Interviewer: The target is the bleomycin resistance protein from Pseudomonadota: MPTVPSRSIAQTVAFYRRLGFVGDAHPHDAGYAILQRGDVELHFFAHPNLDPAACYAGCYIRVGDADALHAAMNVATLPALGIPRLDPVGDKPWGMREFAIVDESGNLIRIGQVIASG

The starting design is a nanobody: EVQLVESGGGVVQPGGSLRLSCAASGFTLRNQAMYWYRQAAGIERELIARIIKGDITAYVDSVKGRFTISRDNSENTMYLQMNSLRAEDTGLYYCAKLVGKIRGRLKEIWGQGTLVTVSS

This is the structural model for those sequences.
Amino acid sequence: MPTVPSRSIAQTVAFYRRLGFVGDAHPHDAGYAILQRGDVELHFFAHPNLDPAACYAGCYIRVGDADALHAAMNVATLPALGIPRLDPVGDKPWGMREFAIVDESGNLIRIGQVIASG
Amino acid sequence: EVQLVESGGGVVQPGGSLRLSCAASGFTLRNQAMYWYRQAAGIERELIARIIKGDITAYVDSVKGRFTISRDNSENTMYLQMNSLRAEDTGLYYCAKLVGKIRGRLKEIWGQGTLVTVSS
Repeated sequence: MPTVPSRSIAQTVAFYRRLGFVGDAHPHDAGYAILQRGDVELHFFAHPNLDPAACYAGCYIRVGDADALHAAMNVATLPALGIPRLDPVGDKPWGMREFAIVDESGNLIRIGQVIASG
Repeated sequence: EVQLVESGGGVVQPGGSLRLSCAASGFTLRNQAMYWYRQAAGIERELIARIIKGDITAYVDSVKGRFTISRDNSENTMYLQMNSLRAEDTGLYYCAKLVGKIRGRLKEIWGQGTLVTVSS
């Protein structure tokens, strides 16, 4: 399961909850959080000195329906540019229909489904 | 079945060192979020150290610079190297594995503990 840095665990939890994730920081470890949405599970560790513009962390998550998930997350009305943001969903040259979230820590969370051949 | 067995506790004088072991069975320790806790008499368990995926570590301030958490994936064992021990480090030391969430509740699996006594 993906594990990525967070500038602020509390702010990261709040951010992903707006996108329909549930979860919280570990009750005995405020520097670690687990957030879940359906079959997607993300882990975060505290990195308070992280510069979001210089963050190279990220992950790729395969899902069954990228369009449905994107539409559900788009209710949060995140910007389409900058940090944080929600990128539009689209078909990619590598055979995936995907979109990305860039969270407040600068992590690139790519979410995609395999395009049937054609 | 998942099991954690702590060992290496004992009696040591202030300033001394001990290395605790947490032998894991039923799962591969590699890339798991693992914790060391301690419990002094009459006090709630205190998290003292964590190791996560990529062997990134974190410590509470009271043990920083004195304790080192590590793991040996070939031995499926986590360690806590304790140096410069103080009387206030006395307690039961537990390792724990973070399982994640099960039905919305966070779950950890615990060992039985190993006793560390720091006294002159």

How does it sit on the target?

Designer: It covers several strands and a loop. Numbering runs sequentially along each chain, with no antibody scheme. Binder Y35 and R50 engage target D29 in the loop, while binder E108 hydrogen-bonds to target H26. On the strands, binder I52, I56 and L98 share a hydrophobic patch formed by target Y32, I34 and F45. All structures and effects on binding here are computational judgments about a predicted interface, not measurements.

Interviewer: The first step substitutes I to Y at position 56, in the binder's CDR2. What happens?

Designer: The variant is predicted to bind more weakly. Binder I56 rests against target F45, whereas the tyrosine version cannot be placed reliably. The larger, more polar ring may fit poorly. The start remains the baseline, meaning the best design so far.

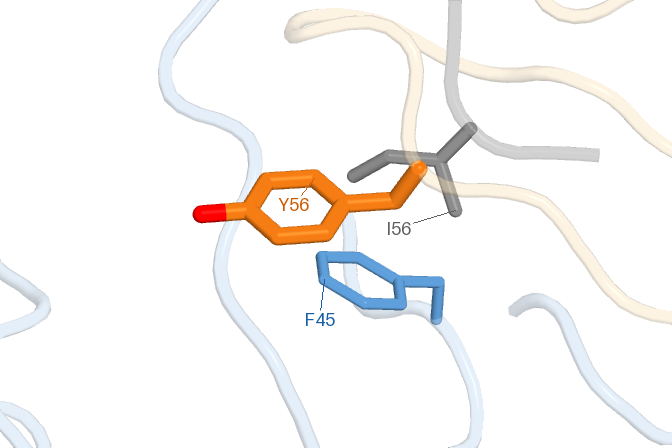
I to Y at position 56 beside target F45, with the old side chain gray, the new one orange and target residues blue. These views use one predicted model apiece and draw its polar contacts as dashes; the text counts only contacts that most of the models share.

Interviewer: What about Y to Q at position 35, in CDR1?

Designer: That is predicted to be deleterious, so the baseline stands. Binder Y35 touches target H26 and D29 and hydrogen-bonds to the latter. Glutamine can donate hydrogen bonds too, but yields no convincing complex, perhaps because it lacks a rigid ring.

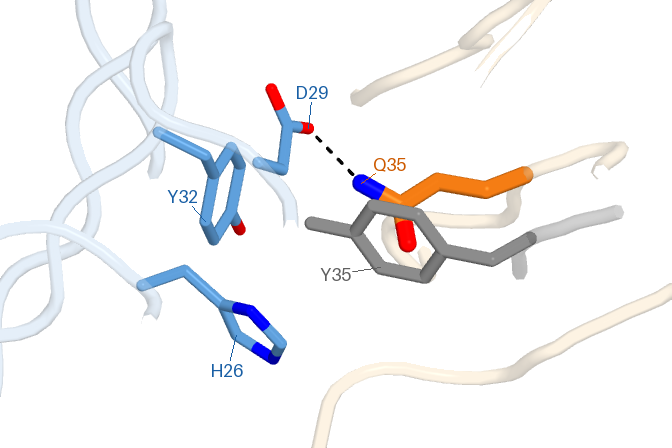
Y to Q at position 35, with target H26, D29 and Y32.

Interviewer: And K to I at position 53, in CDR2?

Designer: This is expected to be a stronger binder. Lysine contacts target T3, while isoleucine reaches both T3 and F45. A branched hydrocarbon plausibly suits that aromatic neighbor better than a charged chain does. Although binder R50 loses contact with target Y32, I53 is carried forward.

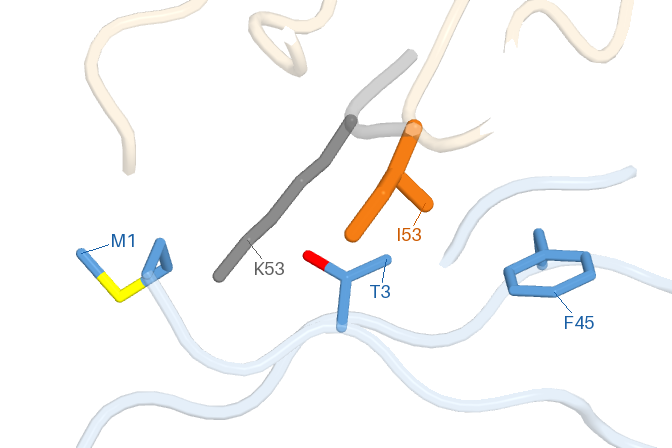
K to I at position 53, with target M1, T3 and F45.

Interviewer: The next step pairs R to K at position 50, in CDR2, with V to T at position 99, in CDR3. How does it fare?

Designer: It is predicted to bind far more weakly, and neither substitution is kept. Binder R50 forms a salt bridge with target D29, while binder V99 only grazes target M1 and E41. The variant's placement is uncertain. Position 50 is the natural suspect, but this pair cannot separate the effects.

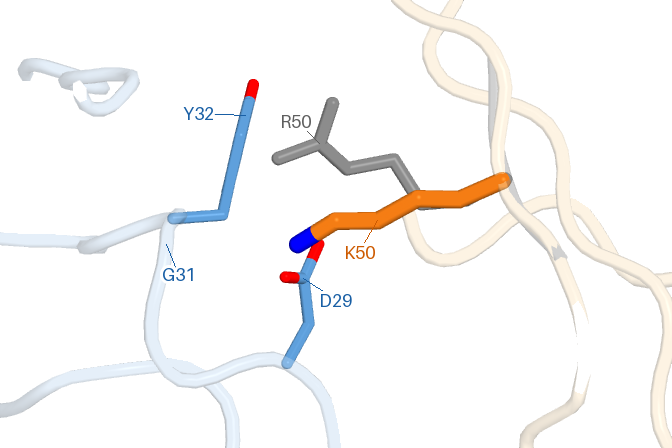
R to K at position 50, laid onto the earlier design's pose, with target D29, G31 and Y32.

Interviewer: What does E to F at position 108, in CDR3, do?

Designer: It is predicted to be strongly deleterious. Binder E108 hydrogen-bonds to target H26, which a phenylalanine side chain cannot reproduce, and no dependable arrangement emerges. The histidine seems to need a polar partner, so E108 stays.

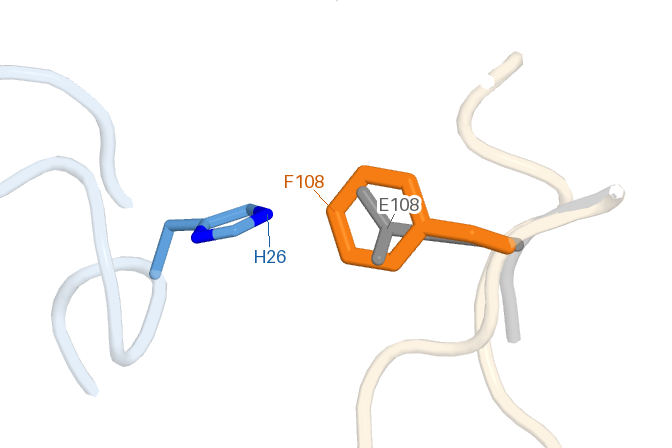
E to F at position 108, laid onto the earlier design's pose, with target H26.

Interviewer: How about A to V at position 33, in CDR1, together with K to L at position 101, in CDR3?

Designer: The pair is predicted to bind more tightly, and both join the baseline. Binder A33 hardly reaches target Y32, whereas the bulkier valine settles against it. Binder L101, like the lysine, lies on target I34 and Q36 and makes backbone hydrogen bonds to Q36 and E41. Leucine may simply be a better hydrophobic match for I34.

Elsewhere, binder Y37 gains a hydrogen bond to target H26, binder R50 regains target Y32, and binder I53 leaves target F45. Neither substitution can take the credit alone.

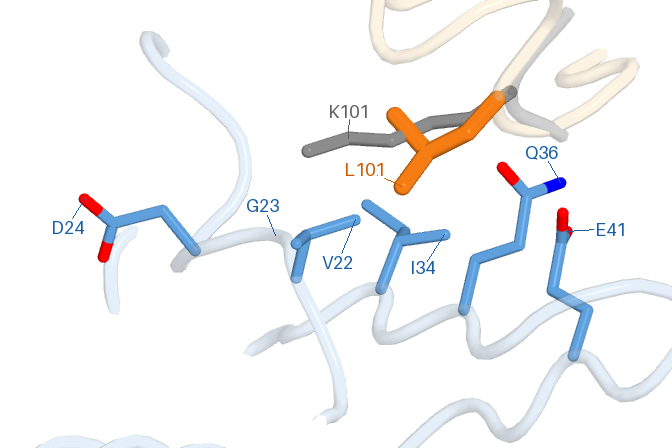
K to L at position 101, with target residues including I34, Q36 and E41.

Interviewer: What follows from L to W at position 106, in CDR3?

Designer: The substitution is predicted to be beneficial. Leucine covers target H26 and P27 in the loop. Tryptophan keeps both and extends onto target A25, A33 and I34 in the strands. Its broad ring probably buries enough surface to outweigh losses nearby: binder Y35 and Y37 let go of target H26, and binder L47 leaves target H28. W106 enters the baseline.

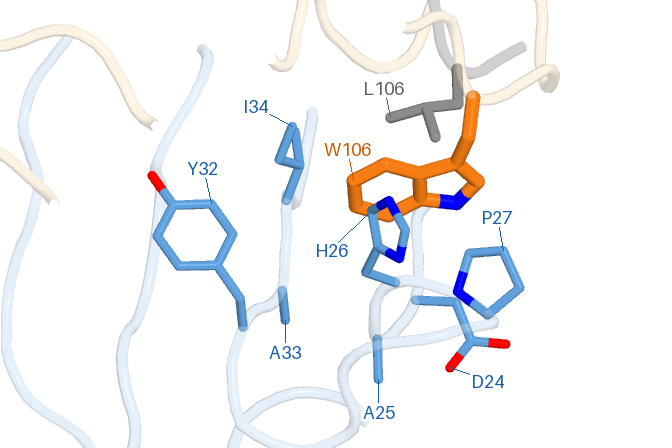
L to W at position 106, with target residues including A25, H26, P27, A33 and I34.

Interviewer: What about Y to E at position 35?

Designer: A weaker binder is expected, and tyrosine stays. The hydrogen bond and packing with target D29 give way to two negative charges close together. Repulsion is a likely cost, even though binder E108 gains packing against target H26.

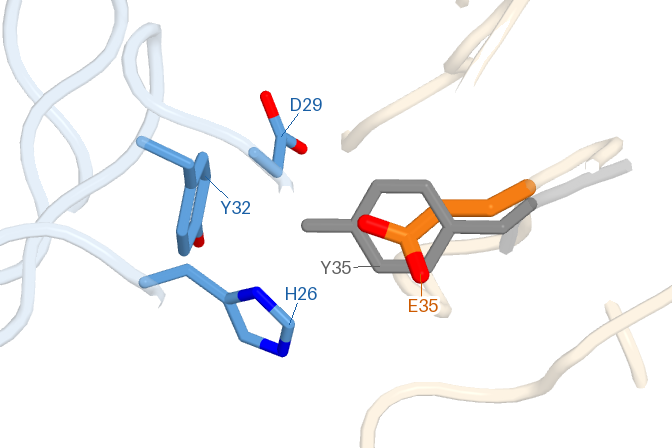
Y to E at position 35, with target H26, D29 and Y32.

Interviewer: And W to Q at position 106?

Designer: This one is predicted to bind much more weakly. Glutamine still meets target H26 and I34 and adds a hydrogen bond to the backbone of target D24, but gives up target A25, P27 and A33. Binder L101 also loses its backbone bond to target Q36. Binder Y35, L47 and E108 pick up contacts on the target loop, but these apparently cannot replace the ring's broad coverage. W106 is retained.

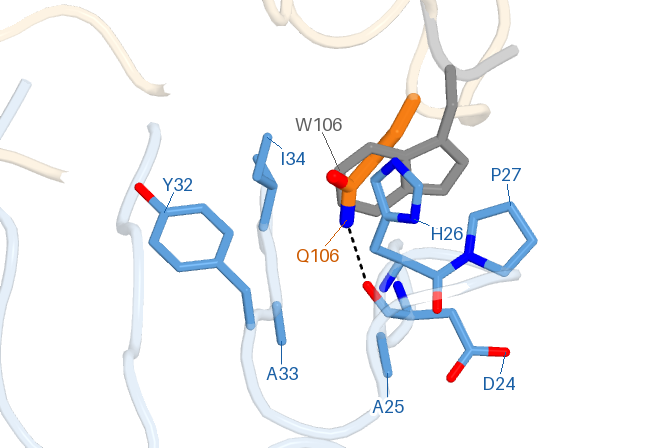
W to Q at position 106, with target residues including D24, A25, H26, P27 and I34.

Interviewer: How does Y to H at position 35 compare?

Designer: It is predicted to be neutral, leaving the baseline as it is. Histidine preserves the hydrogen bond to target D29, though not tyrosine's packing there. Given the glutamine result, a ring that presents a donor may be what counts.

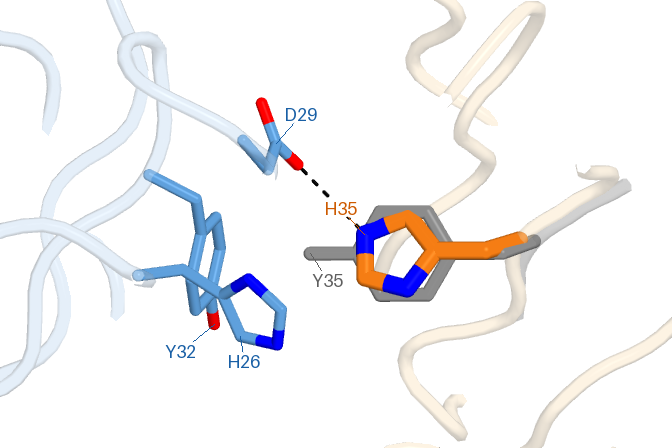
Y to H at position 35, with target H26, D29 and Y32.

Interviewer: This step combines R to T at position 50 with L to Q at position 101. What is the result?

Designer: The variant is expected to be a far weaker binder and is set aside. In the baseline, binder R50 pairs with target D29, leans on Y32 and bonds to the backbone of G31, while binder L101 covers target I34 and Q36. With no trustworthy placement for the variant, the cause is unclear. Losing the positive charge, the hydrophobic side chain or both could contribute.

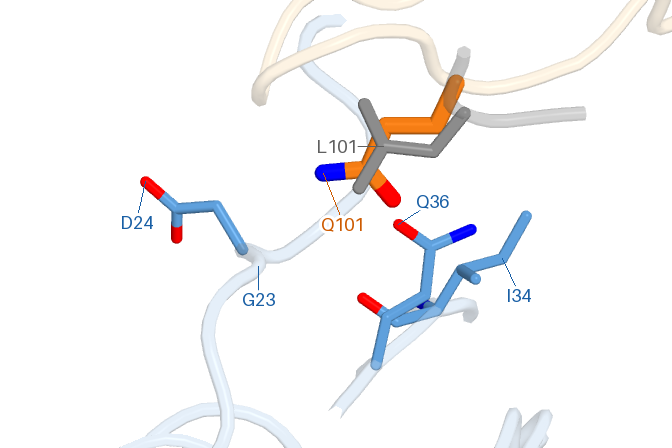
L to Q at position 101, with target G23, D24, I34 and Q36.

Interviewer: What happens with Y to G at position 35?

Designer: Binding is predicted to be weaker, so Y35 remains. Glycine has no side chain to offer target D29 and makes no lasting contact with the target, which supports a role for that hydrogen bond.

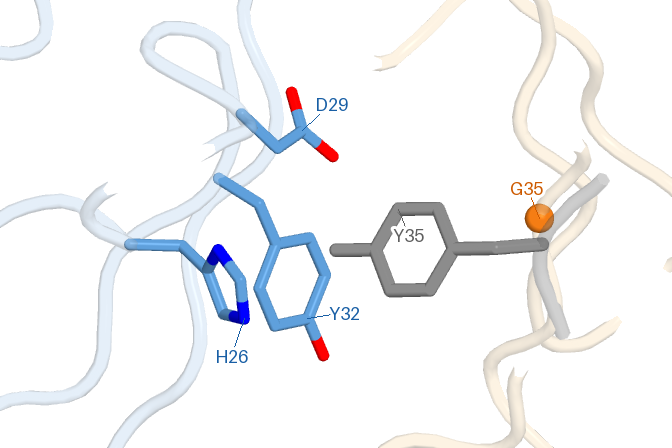
Y to G at position 35, with target H26, D29 and Y32.

Interviewer: And I to E at position 56?

Designer: That substitution is predicted to be deleterious and is dropped. Glutamate still touches target F45, and binder Y35 gains contact with target H26, so the contacts alone do not explain it. With tyrosine also disfavored, I infer that F45 prefers a compact, nonpolar partner here.

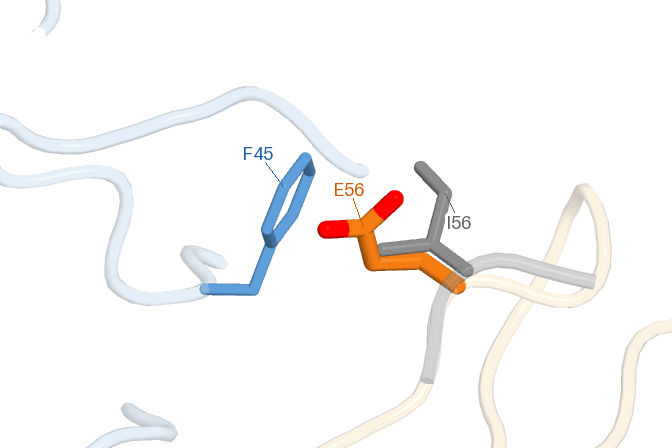
I to E at position 56, with target F45.

Interviewer: What about G to S at position 100, in CDR3?

Designer: The serine variant is predicted to bind more weakly. Glycine only brushes target I34, whereas serine hydrogen-bonds to target E41, and binder Y35 picks up target H26. Those gains do not account for the outcome. Glycine may allow a loop shape that serine strains, and it stays in the baseline.

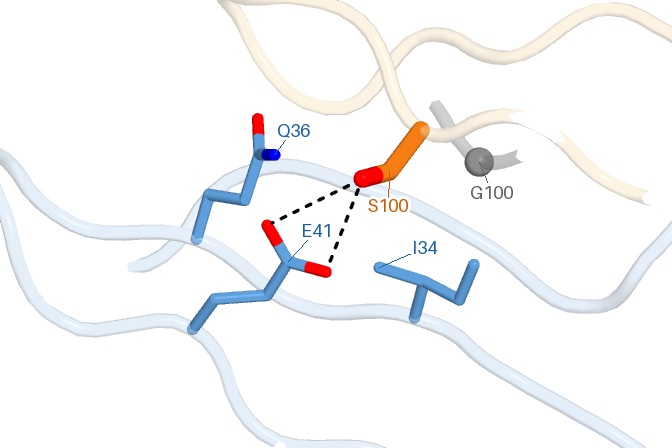
G to S at position 100, with target I34, Q36 and E41.

Interviewer: What does R to K at position 50 do by itself?

Designer: It is expected to give a weaker binder, so arginine is kept. Lysine retains the salt bridge to target D29 and the bond to the backbone of target G31, but loses target Y32. Arginine's flat charged group may fit between the acid and the ring better. That is tentative, since the earlier substitution at position 53 is favored despite losing the same contact.

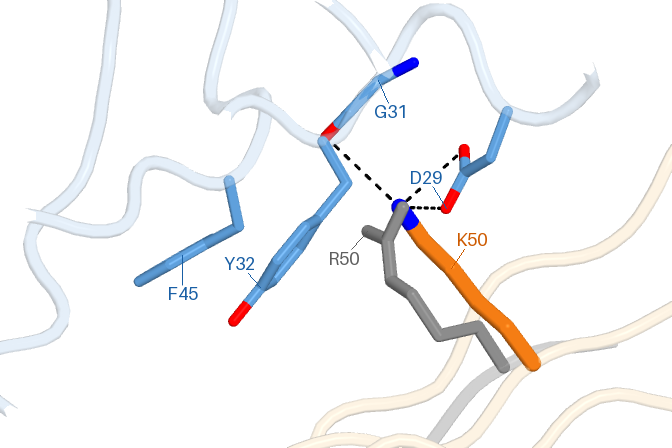
R to K at position 50, with target D29, G31, Y32 and F45.

Interviewer: And E to D at position 108?

Designer: Predicted binding is about the same, and the baseline keeps glutamate. Aspartate also hydrogen-bonds to target H26, suggesting that the carboxylate matters more than the length of its side chain.

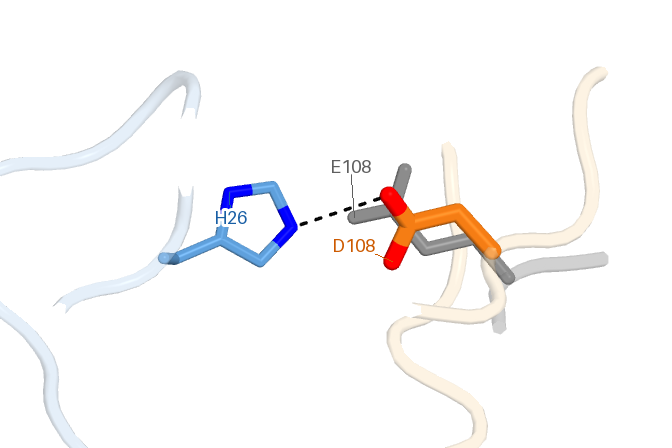
E to D at position 108, with target H26.

Interviewer: Which design comes out best overall?

Designer: The baseline carrying V33, I53, L101 and W106, which is predicted to bind far more tightly than the start and has a confidently modelled interface. Its sequence is: EVQLVESGGGVVQPGGSLRLSCAASGFTLRNQVMYWYRQAAGIERELIARIIIGDITAYVDSVKGRFTISRDNSENTMYLQMNSLRAEDTGLYYCAKLVGLIRGRWKEIWGQGTLVTVSS

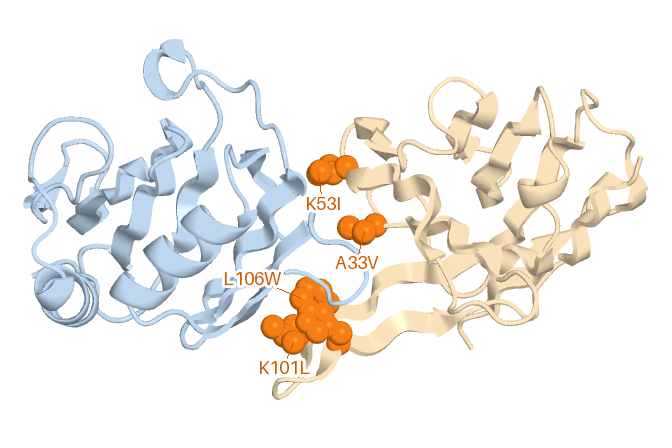
The whole final complex, with the target pale blue, the binder pale orange and side chains that differ from the start as orange spheres.

Interviewer: What does this target want from a binder?

Designer: The predictions favor hydrophobic coverage of its strands and matched polar partners for its loop. On the binder, that means a broad aromatic at 106 spanning both surfaces, and isoleucines at 53 and 56 against target T3 and F45. Binder V33 and L101 are favored as a pair, meeting target Y32, I34 and Q36. Target D29 is best served by arginine at binder position 50 and a hydrogen-bonding ring, tyrosine or histidine, at 35. Target H26 accepts either acidic residue at binder position 108.

The predictions disfavor glutamate, glutamine or glycine at binder position 35, lysine at 50, tyrosine or glutamate at 56, serine in place of glycine at 100, and especially glutamine at 106 or phenylalanine at 108.